Q: The target is the Holliday junction resolvasome RuvABC endonuclease subunit from Marinobacterium.

Target sequence: MSLIIGIDPDSKKSGIGIFQDGKLVDLKTMDFFDLQEWTIEQHQAGAHFAVEDVQANKATYGRKIQRGSRQKEQAQMNCISQKVGRVKHSAELIVMWLERIGASYTLVKPLGGTAKAAKRKADLFKKMTGWEGRSSEDTRDAAMLALSVTRRQQRAKA

Starting minibinder: GIRRAIRELGKIMEKYMKALGHTPEQRLIVRDLRIGLEKLKKAKSPKEKIKIMIQILIYMLQEALDEKEAKALDDEGIERIVKLIDRLQKMAQ

The predicted pose of the binder on its target:
């Protein structure tokens, strides 16, 4: 009845977690080219996509910069800004693509609490989801996005 | 045994529920937890009680994802829940 897919955007390979009828059934990673064709198929299957809202993340200046020479500090700021920009751009492309194909999606603000713990601890992730296969931090993040939307939808029906 | 597990569950739930209730969503979580406790009271076998306790504990983990609910369940609370789930699962084997 429900197909909810979490996408954790990345410039190389995005994390993906798939919930079918409230159960986690798959974890994978995909680059943007594979994601384009795959999301069409999942949209045709009735999927709702849960995508991390990278714009709700901390501002560029929220990161600490190691003290040093003026040139060194500027280089660190430039590197941080470039990395943040690449992730935001990847997320924007995914959202633009989902809109273009007419897919249903939710932007999910950064999660906390047990989601952060599950990122670090695969055994907690297993307890929360029942997933018995391999997982990575990126795929666990994607699964937590989908779980958040799944729980929100289940509470709305109660 | 099972009576000690029930007492530990009660302590975990009391702490968590005290931190909730500030929003309509949080009040729904509290309602669901109270329903779980009533089911636990009505369970007649140790096997059924263990199953319900695990379900309540997993529910608490799943509902603490958002920033607001995450404040109610810190790392210490998460660890207590995980340890209790482990004990209950061993008891069910």
């Amino acid at each position: 009845m429900s197909l909810i897919i979490g996408i954790d955007p990345d410039s190389k390979k995005s994390g993906i977690g798939i919930f079918q009828d409230g159960k986690l059934v798959d974890l994978k990673t995909m680059d943007f080219f594979d994601l384009q064709e795959w999301t069409i198929e999942q949209h045709q299957a009735g999927a709702h996509f849960a995508v991390e809202d990278v714009q709700a993340n901390k501002a560029t200046y929220g990161r600490k910069i190691q003290r040093g020479s003026r040139q060194k500090e500027q280089a660190q700021m430039n590197c941080i800004s470039q990395k943040v920009g690449r992730v935001k751009h990847s997320a924007e492309l995914i959202v633009m693509w989902l809109e273009r194909i007419g897919a249903s999606y939710t932007l999910v603000k950064p999660l906390g609490g047990t989601a952060k713990a599950a990122k670090r601890k695969a055994d907690l992730f297993k307890k929360m989801t029942g997933w018995e296969g391999r997982s990575s931090e990126d795929t666990r993040d994607a699964a937590m996005l989908a779980l958040s939307v799944t729980r929100r939808q289940q509470r709305a029906k109660a | 045994g099972i009576r000690r597990a029930i007492r530990e569950l009660g302590k975990i739930m009391e702490k968590y529920m005290k931190a909730l209730g500030h929003t309509p969503e949080q009040r729904l979580i509290v309602r669901d937890l109270r329903i779980g406790l009533e089911k636990l009271k009505k369970a007649k076998s140790p096997k059924e009680k263990i199953k319900i306790m695990i379900q309540i504990l997993i529910y608490m983990l799943q509902e603490a994802l958002d920033e607001k609910e995450a404040k109610a369940l810190d790392d210490e609370g998460i660890e207590r829940i995980v340890k209790l789930i482990d004990r209950l699962q061993k008891m069910a084997q």

All structures and binding effects here are computed, not measured.

What does E67P do to the binder?

A: It underperforms in silico. E67, in helix 4, has no steady target contact, and proline only grazes the target's P110–G112 loop. Binder L65 gains packing on target M144, but the backbones of L61 and A64 lose hydrogen bonds to target T114. Proline's rigidity may disturb the neighboring backbone.

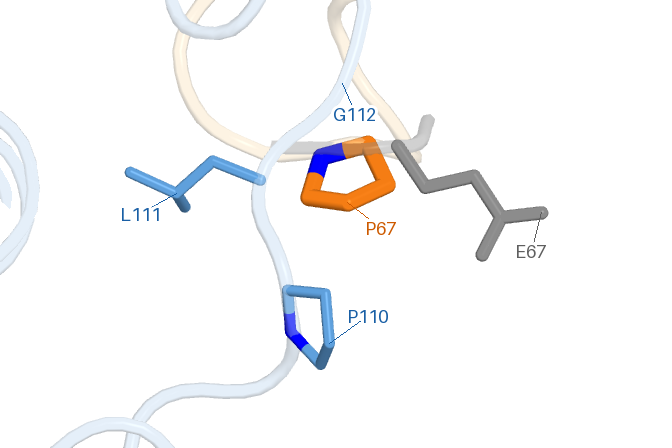
E67P beside target P110, L111 and G112, with the old side chain gray, the new one orange and target residues blue. In every panel, a dashed line is a polar contact in that particular model; the text follows the consensus of the predictions, so the two can differ.

Q: And D66M/I85P?

A: The predicted effect is strongly negative, with no reliable binding mode. Loop residue D66 normally hydrogen-bonds to target S148 and pairs with R155, while I85 rests against target K127. Methionine lacks the charge and proline could break helix 5, so either may be responsible.

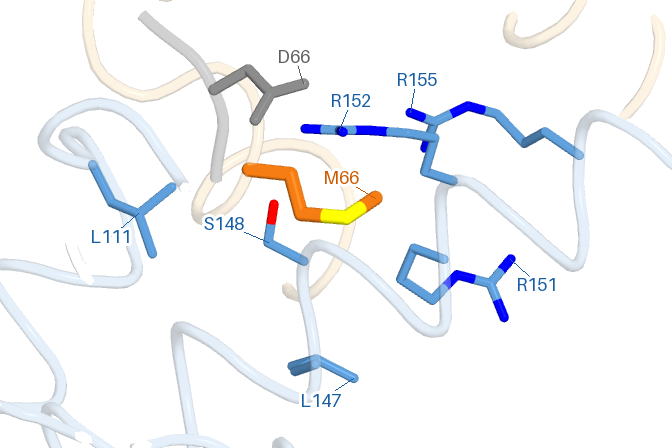
D66M, overlaid on the earlier pose, with target L111, L147, S148, R151, R152 and R155.

Q: What about L61F, in helix 3?

A: The calculation disfavors it. Like leucine, phenylalanine sits against target T114, L124 and M128. Binder I58 now reaches target K127, but A64 loses a hydrogen bond to T114 and D86 its salt bridge to K127. The ring may be too bulky for its neighbors to stay seated.

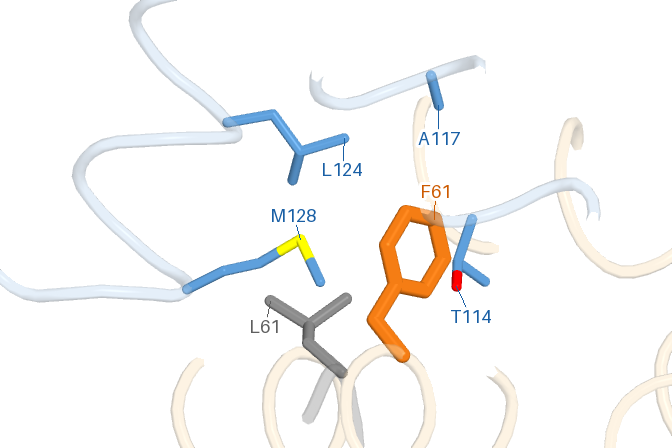
L61F with target T114, A117, L124 and M128.

Q: How does I78M fare?

A: It underperforms badly in silico. I78, in helix 5, lies against target T114, and with methionine the binder has no dependable placement. Isoleucine's compact, branched shape may matter more than hydrophobicity alone.

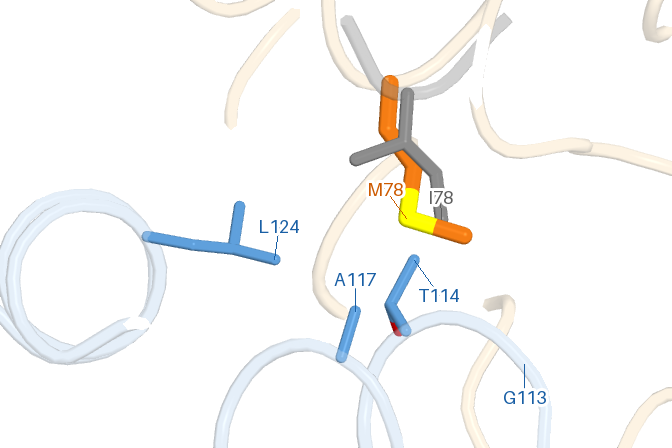
I78M with target G113, T114, A117 and L124.

Q: What happens with E25R/Q62M?

A: This mutant is strongly disfavored by the calculation, and its docking is uncertain. E25, in helix 2, pairs with target R155, which arginine would likely repel. Q62, in helix 3, rests on target R151 and hydrogen-bonds to the backbone of M128, a bond methionine cannot replace. The effects cannot be separated.

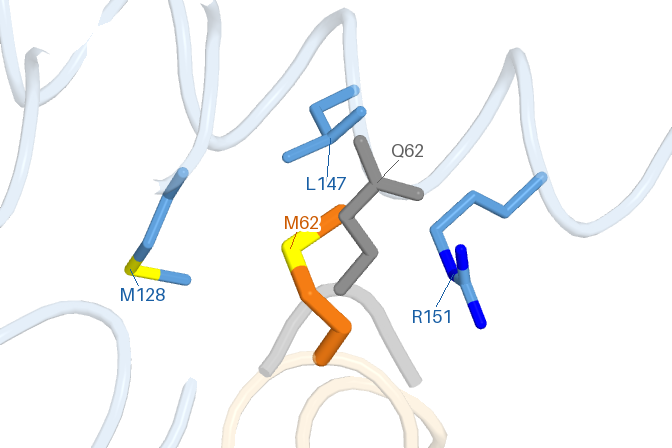
Q62M with target M128, L147 and R151.

Q: And A64E/I78A?

A: The predicted effect is very negative, and no trustworthy complex emerges. Both original residues meet target T114, A64 through backbone hydrogen bonds and I78 through packing. Glutamate might crowd that spot, while alanine might leave a gap.

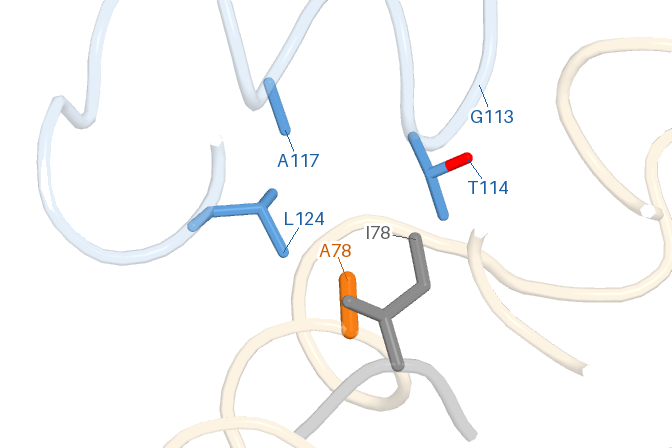
I78A with target G113, T114, A117 and L124.

Q: What about I29L/Q62M?

A: It underperforms by a wide margin in silico. Position 29 loses its packing on target R155. M62 lies against target M128, L147 and R151 without glutamine's hydrogen bond. The binder shifts: I58 meets target K127 and M128, and E79 pairs with target R120, but L61 leaves M128, and A64 and L65 lose hydrogen bonds to target T114 and G112. The new contacts apparently do not compensate.

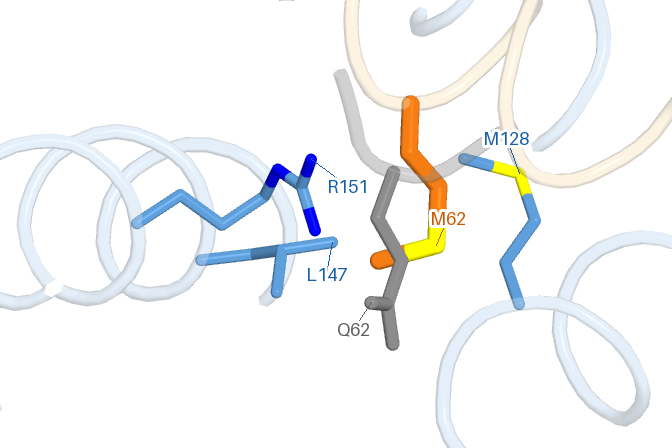
Q62M with target M128, L147 and R151.

Q: And Q62L alone?

A: The calculation strongly disfavors it and cannot place the binder with confidence. This single replacement suggests that glutamine's amide, bonded to the backbone of target M128, does a job that hydrophobic side chains cannot.

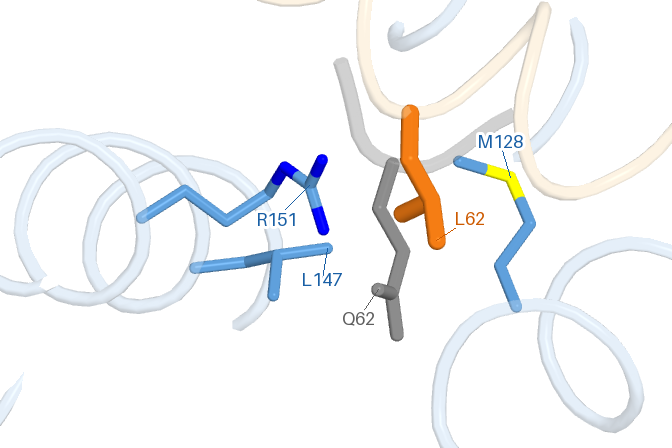
Q62L with target M128, L147 and R151.

Q: What does L61Q/I78R do?

A: Its predicted effect is severely negative, leaving the binding mode unresolved. L61 and I78 normally cover target T114, with L61 also on L124 and M128. Polar or charged groups probably suit this largely nonpolar patch poorly.

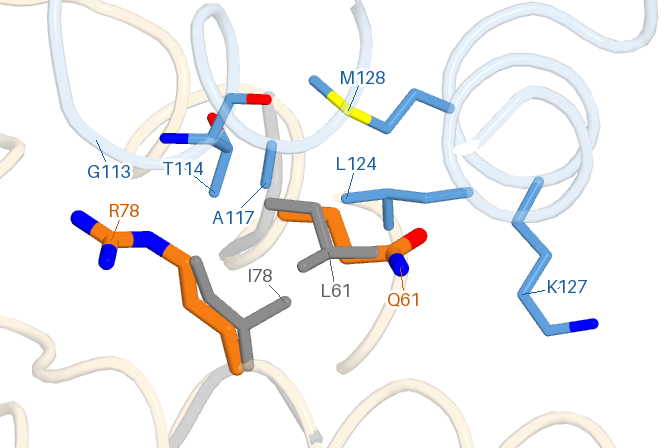
L61Q/I78R, overlaid on the earlier pose, with target G113, T114, A117, L124, K127 and M128.

Q: And L61F/I78L?

A: This mutant greatly underperforms in silico, with no credible docking. Both side chains beside target T114 stay hydrophobic but change shape. L61F alone is less damaging, so leucine at 78 seems to add to the harm, at least in this combination.

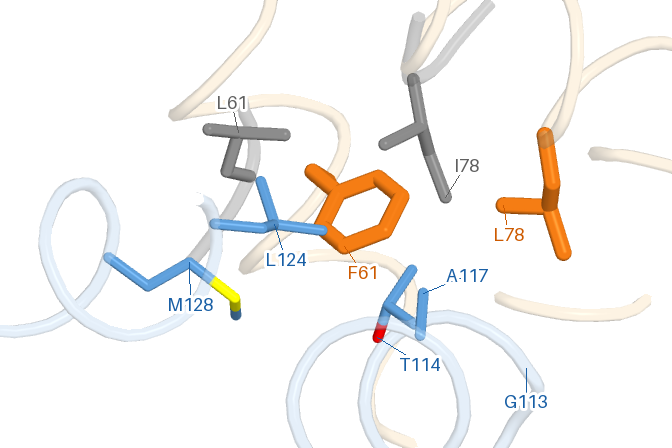
L61F/I78L with target G113, T114, A117, L124 and M128.

Q: What about V82I/D86L, in helix 5?

A: It is heavily disfavored by the calculation, and no placement is convincing. V82 leans on target K127, and D86 forms a salt bridge with it. Losing that charge is a plausible cause, though isoleucine's extra bulk could contribute.

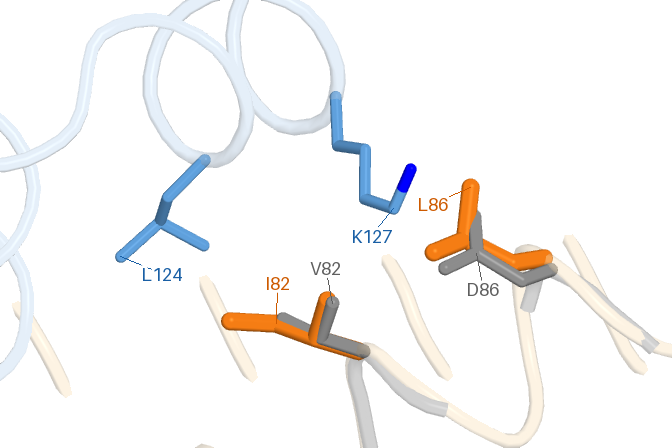
V82I/D86L, overlaid on the earlier pose, with target L124 and K127.

Q: How does E25D/V82D fare?

A: The predicted effect is positive, and this mutant becomes the template, the design that further replacements build on. Where valine only packed on target K127, D82 forms a salt bridge with it and rests on L124, despite lying near the like-charged target D123. The shorter D25 gives up its salt bridge and only brushes target R155, and binder L61 loses its hydrogen bond to T114. The new charge pair is the likeliest benefit, though neither replacement is tested alone.

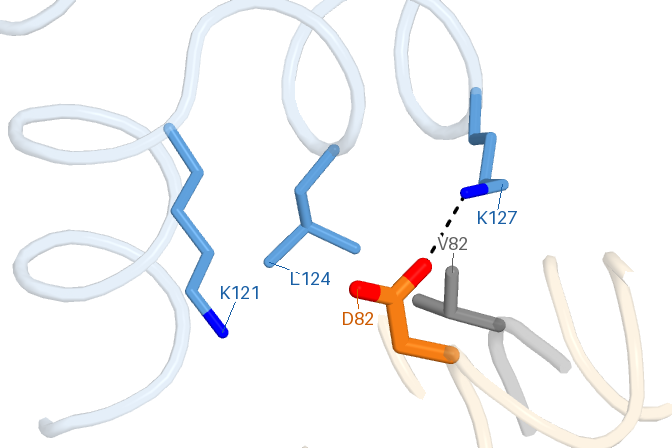
V82D with target K121, L124 and K127.

Q: And L65W/D86G?

A: It falls far below the template in silico. L65, ending helix 3, packs on target T114, A115, L147 and S148. Tryptophan trades T114 for L111 and M144 and loses the backbone hydrogen bond to G112, while glycine drops the salt bridge to target K127. Binder L61 regains its bond to T114, but A64 loses one, and D66 loses its links to target S148 and R152. Extra bulk, lost charge or both may explain this.

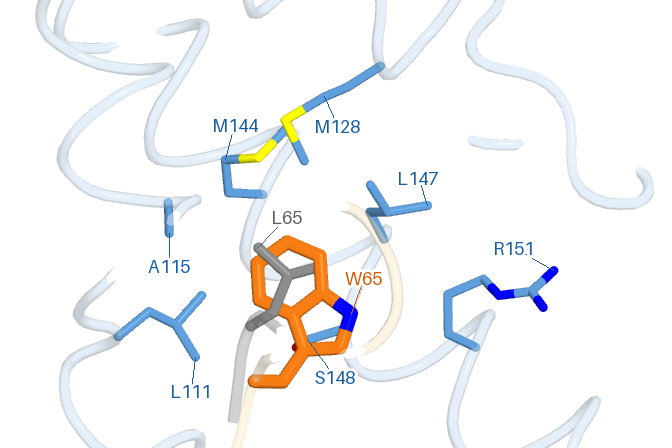
L65W with target L111, A115, M128, M144, L147, S148 and R151.

Q: What about I58V/L65V?

A: This mutant outperforms the template in silico and replaces it. Position 58, in helix 3, only skims target K127 and M128 with either residue. V65 keeps the backbone bond to target G112 and the packing on S148, but releases T114, A115 and L147. Binder Q62 now rests on L147, so smaller side chains may let the helix settle better, although the credit cannot be divided.

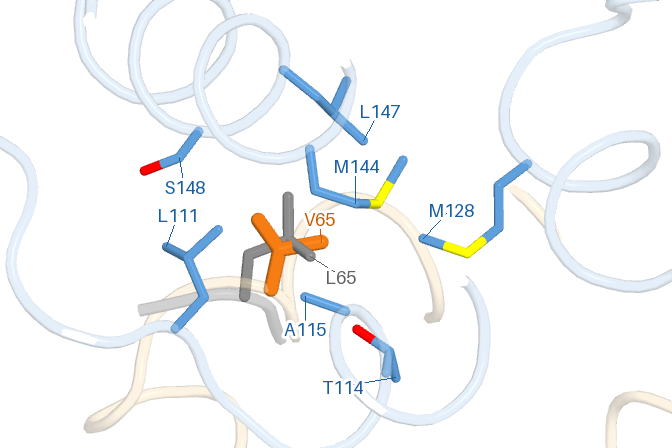
L65V with target L111, T114, A115, M128, M144, L147 and S148.

Q: And D25N/V58L?

A: The predicted effect is negative. D25 packs on target R155 in this template, and N25 adds a hydrogen bond there but has no charge. L58 reaches target K127, and binder I78 gains target A117. However, binder L28 and I29 come off R155, and Q62 leaves target L147, losses that may outweigh the gains.

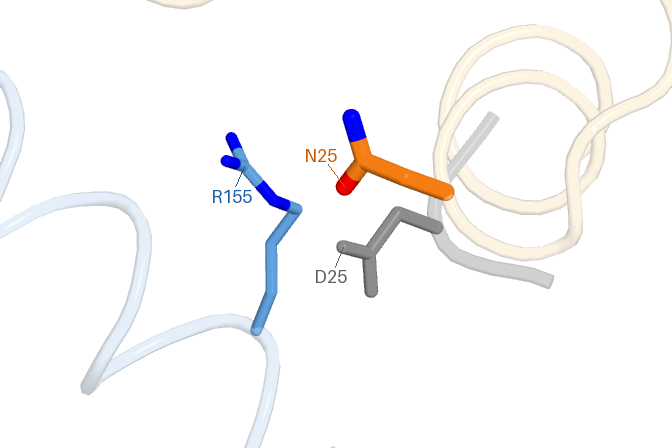
D25N with target R155.

Q: What does R4E do?

A: The predicted effect is about neutral, so the template stays. Position 4, in helix 1, has no lasting target contact with either charge.

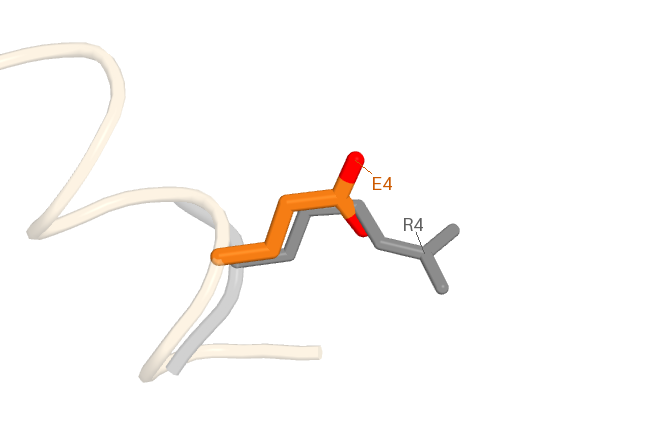
R4E, with no target residue close enough to draw.

Q: And Y16F?

A: It is favored by the calculation and is carried forward. Neither ring makes steady contact with the target from helix 1, though binder V58 now packs on target M128. The contacts do not explain how removing the hydroxyl helps.

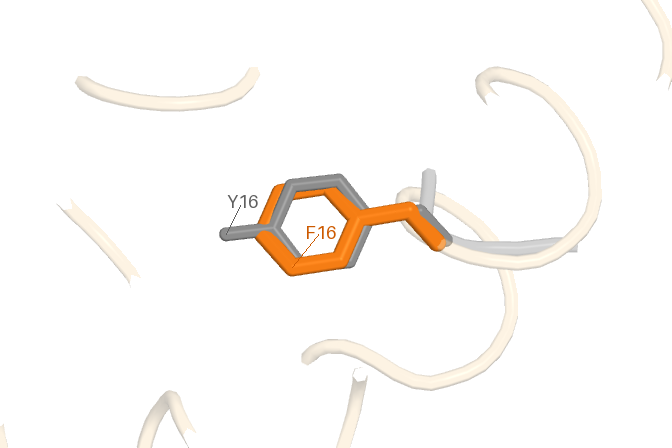
Y16F, with no target residue close enough to draw.

Q: Which design is best overall?

A: The Y16F/E25D/I58V/L65V/V82D mutant, which far outperforms the start in silico and has a confidently predicted interface.

Final sequence: GIRRAIRELGKIMEKFMKALGHTPDQRLIVRDLRIGLEKLKKAKSPKEKIKIMIQILVYMLQEAVDEKEAKALDDEGIERIDKLIDRLQKMAQ

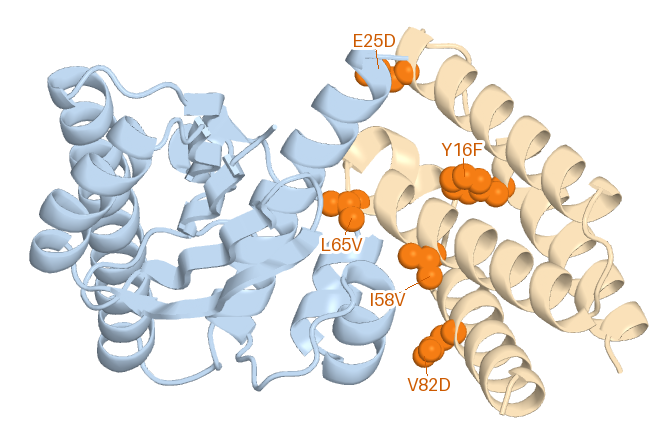
The final complex, with the target pale blue, the binder pale orange and side chains that differ from the start as orange spheres.

Q: What does this target want from a binder?

A: The predictions favor a closely fitted nonpolar center flanked by acids. Binder L61 covers target L124 and M128, while A64 and I78 meet T114. Q62 supplies an amide for the backbone of target M128, and the backbone at 65 bonds to target G112. Valines at 58 and 65 are favored as a pair, as is phenylalanine at 16, away from the interface.

Around this center, binder D25, E63 and D66 pair with the target's R151, R152 and R155 cluster, with L28 and I29 resting on R155. Binder D82 and D86 engage target K127, which I85 also touches, and E79 pairs with target K121.

The calculation argues against proline at 67, phenylalanine at 61, hydrophobic replacements at 62 and reshaping I78. Mutants with tryptophan at 65 or without the acid at 25, 66 or 86 also underperform in silico, though each carries a second replacement that may share the blame.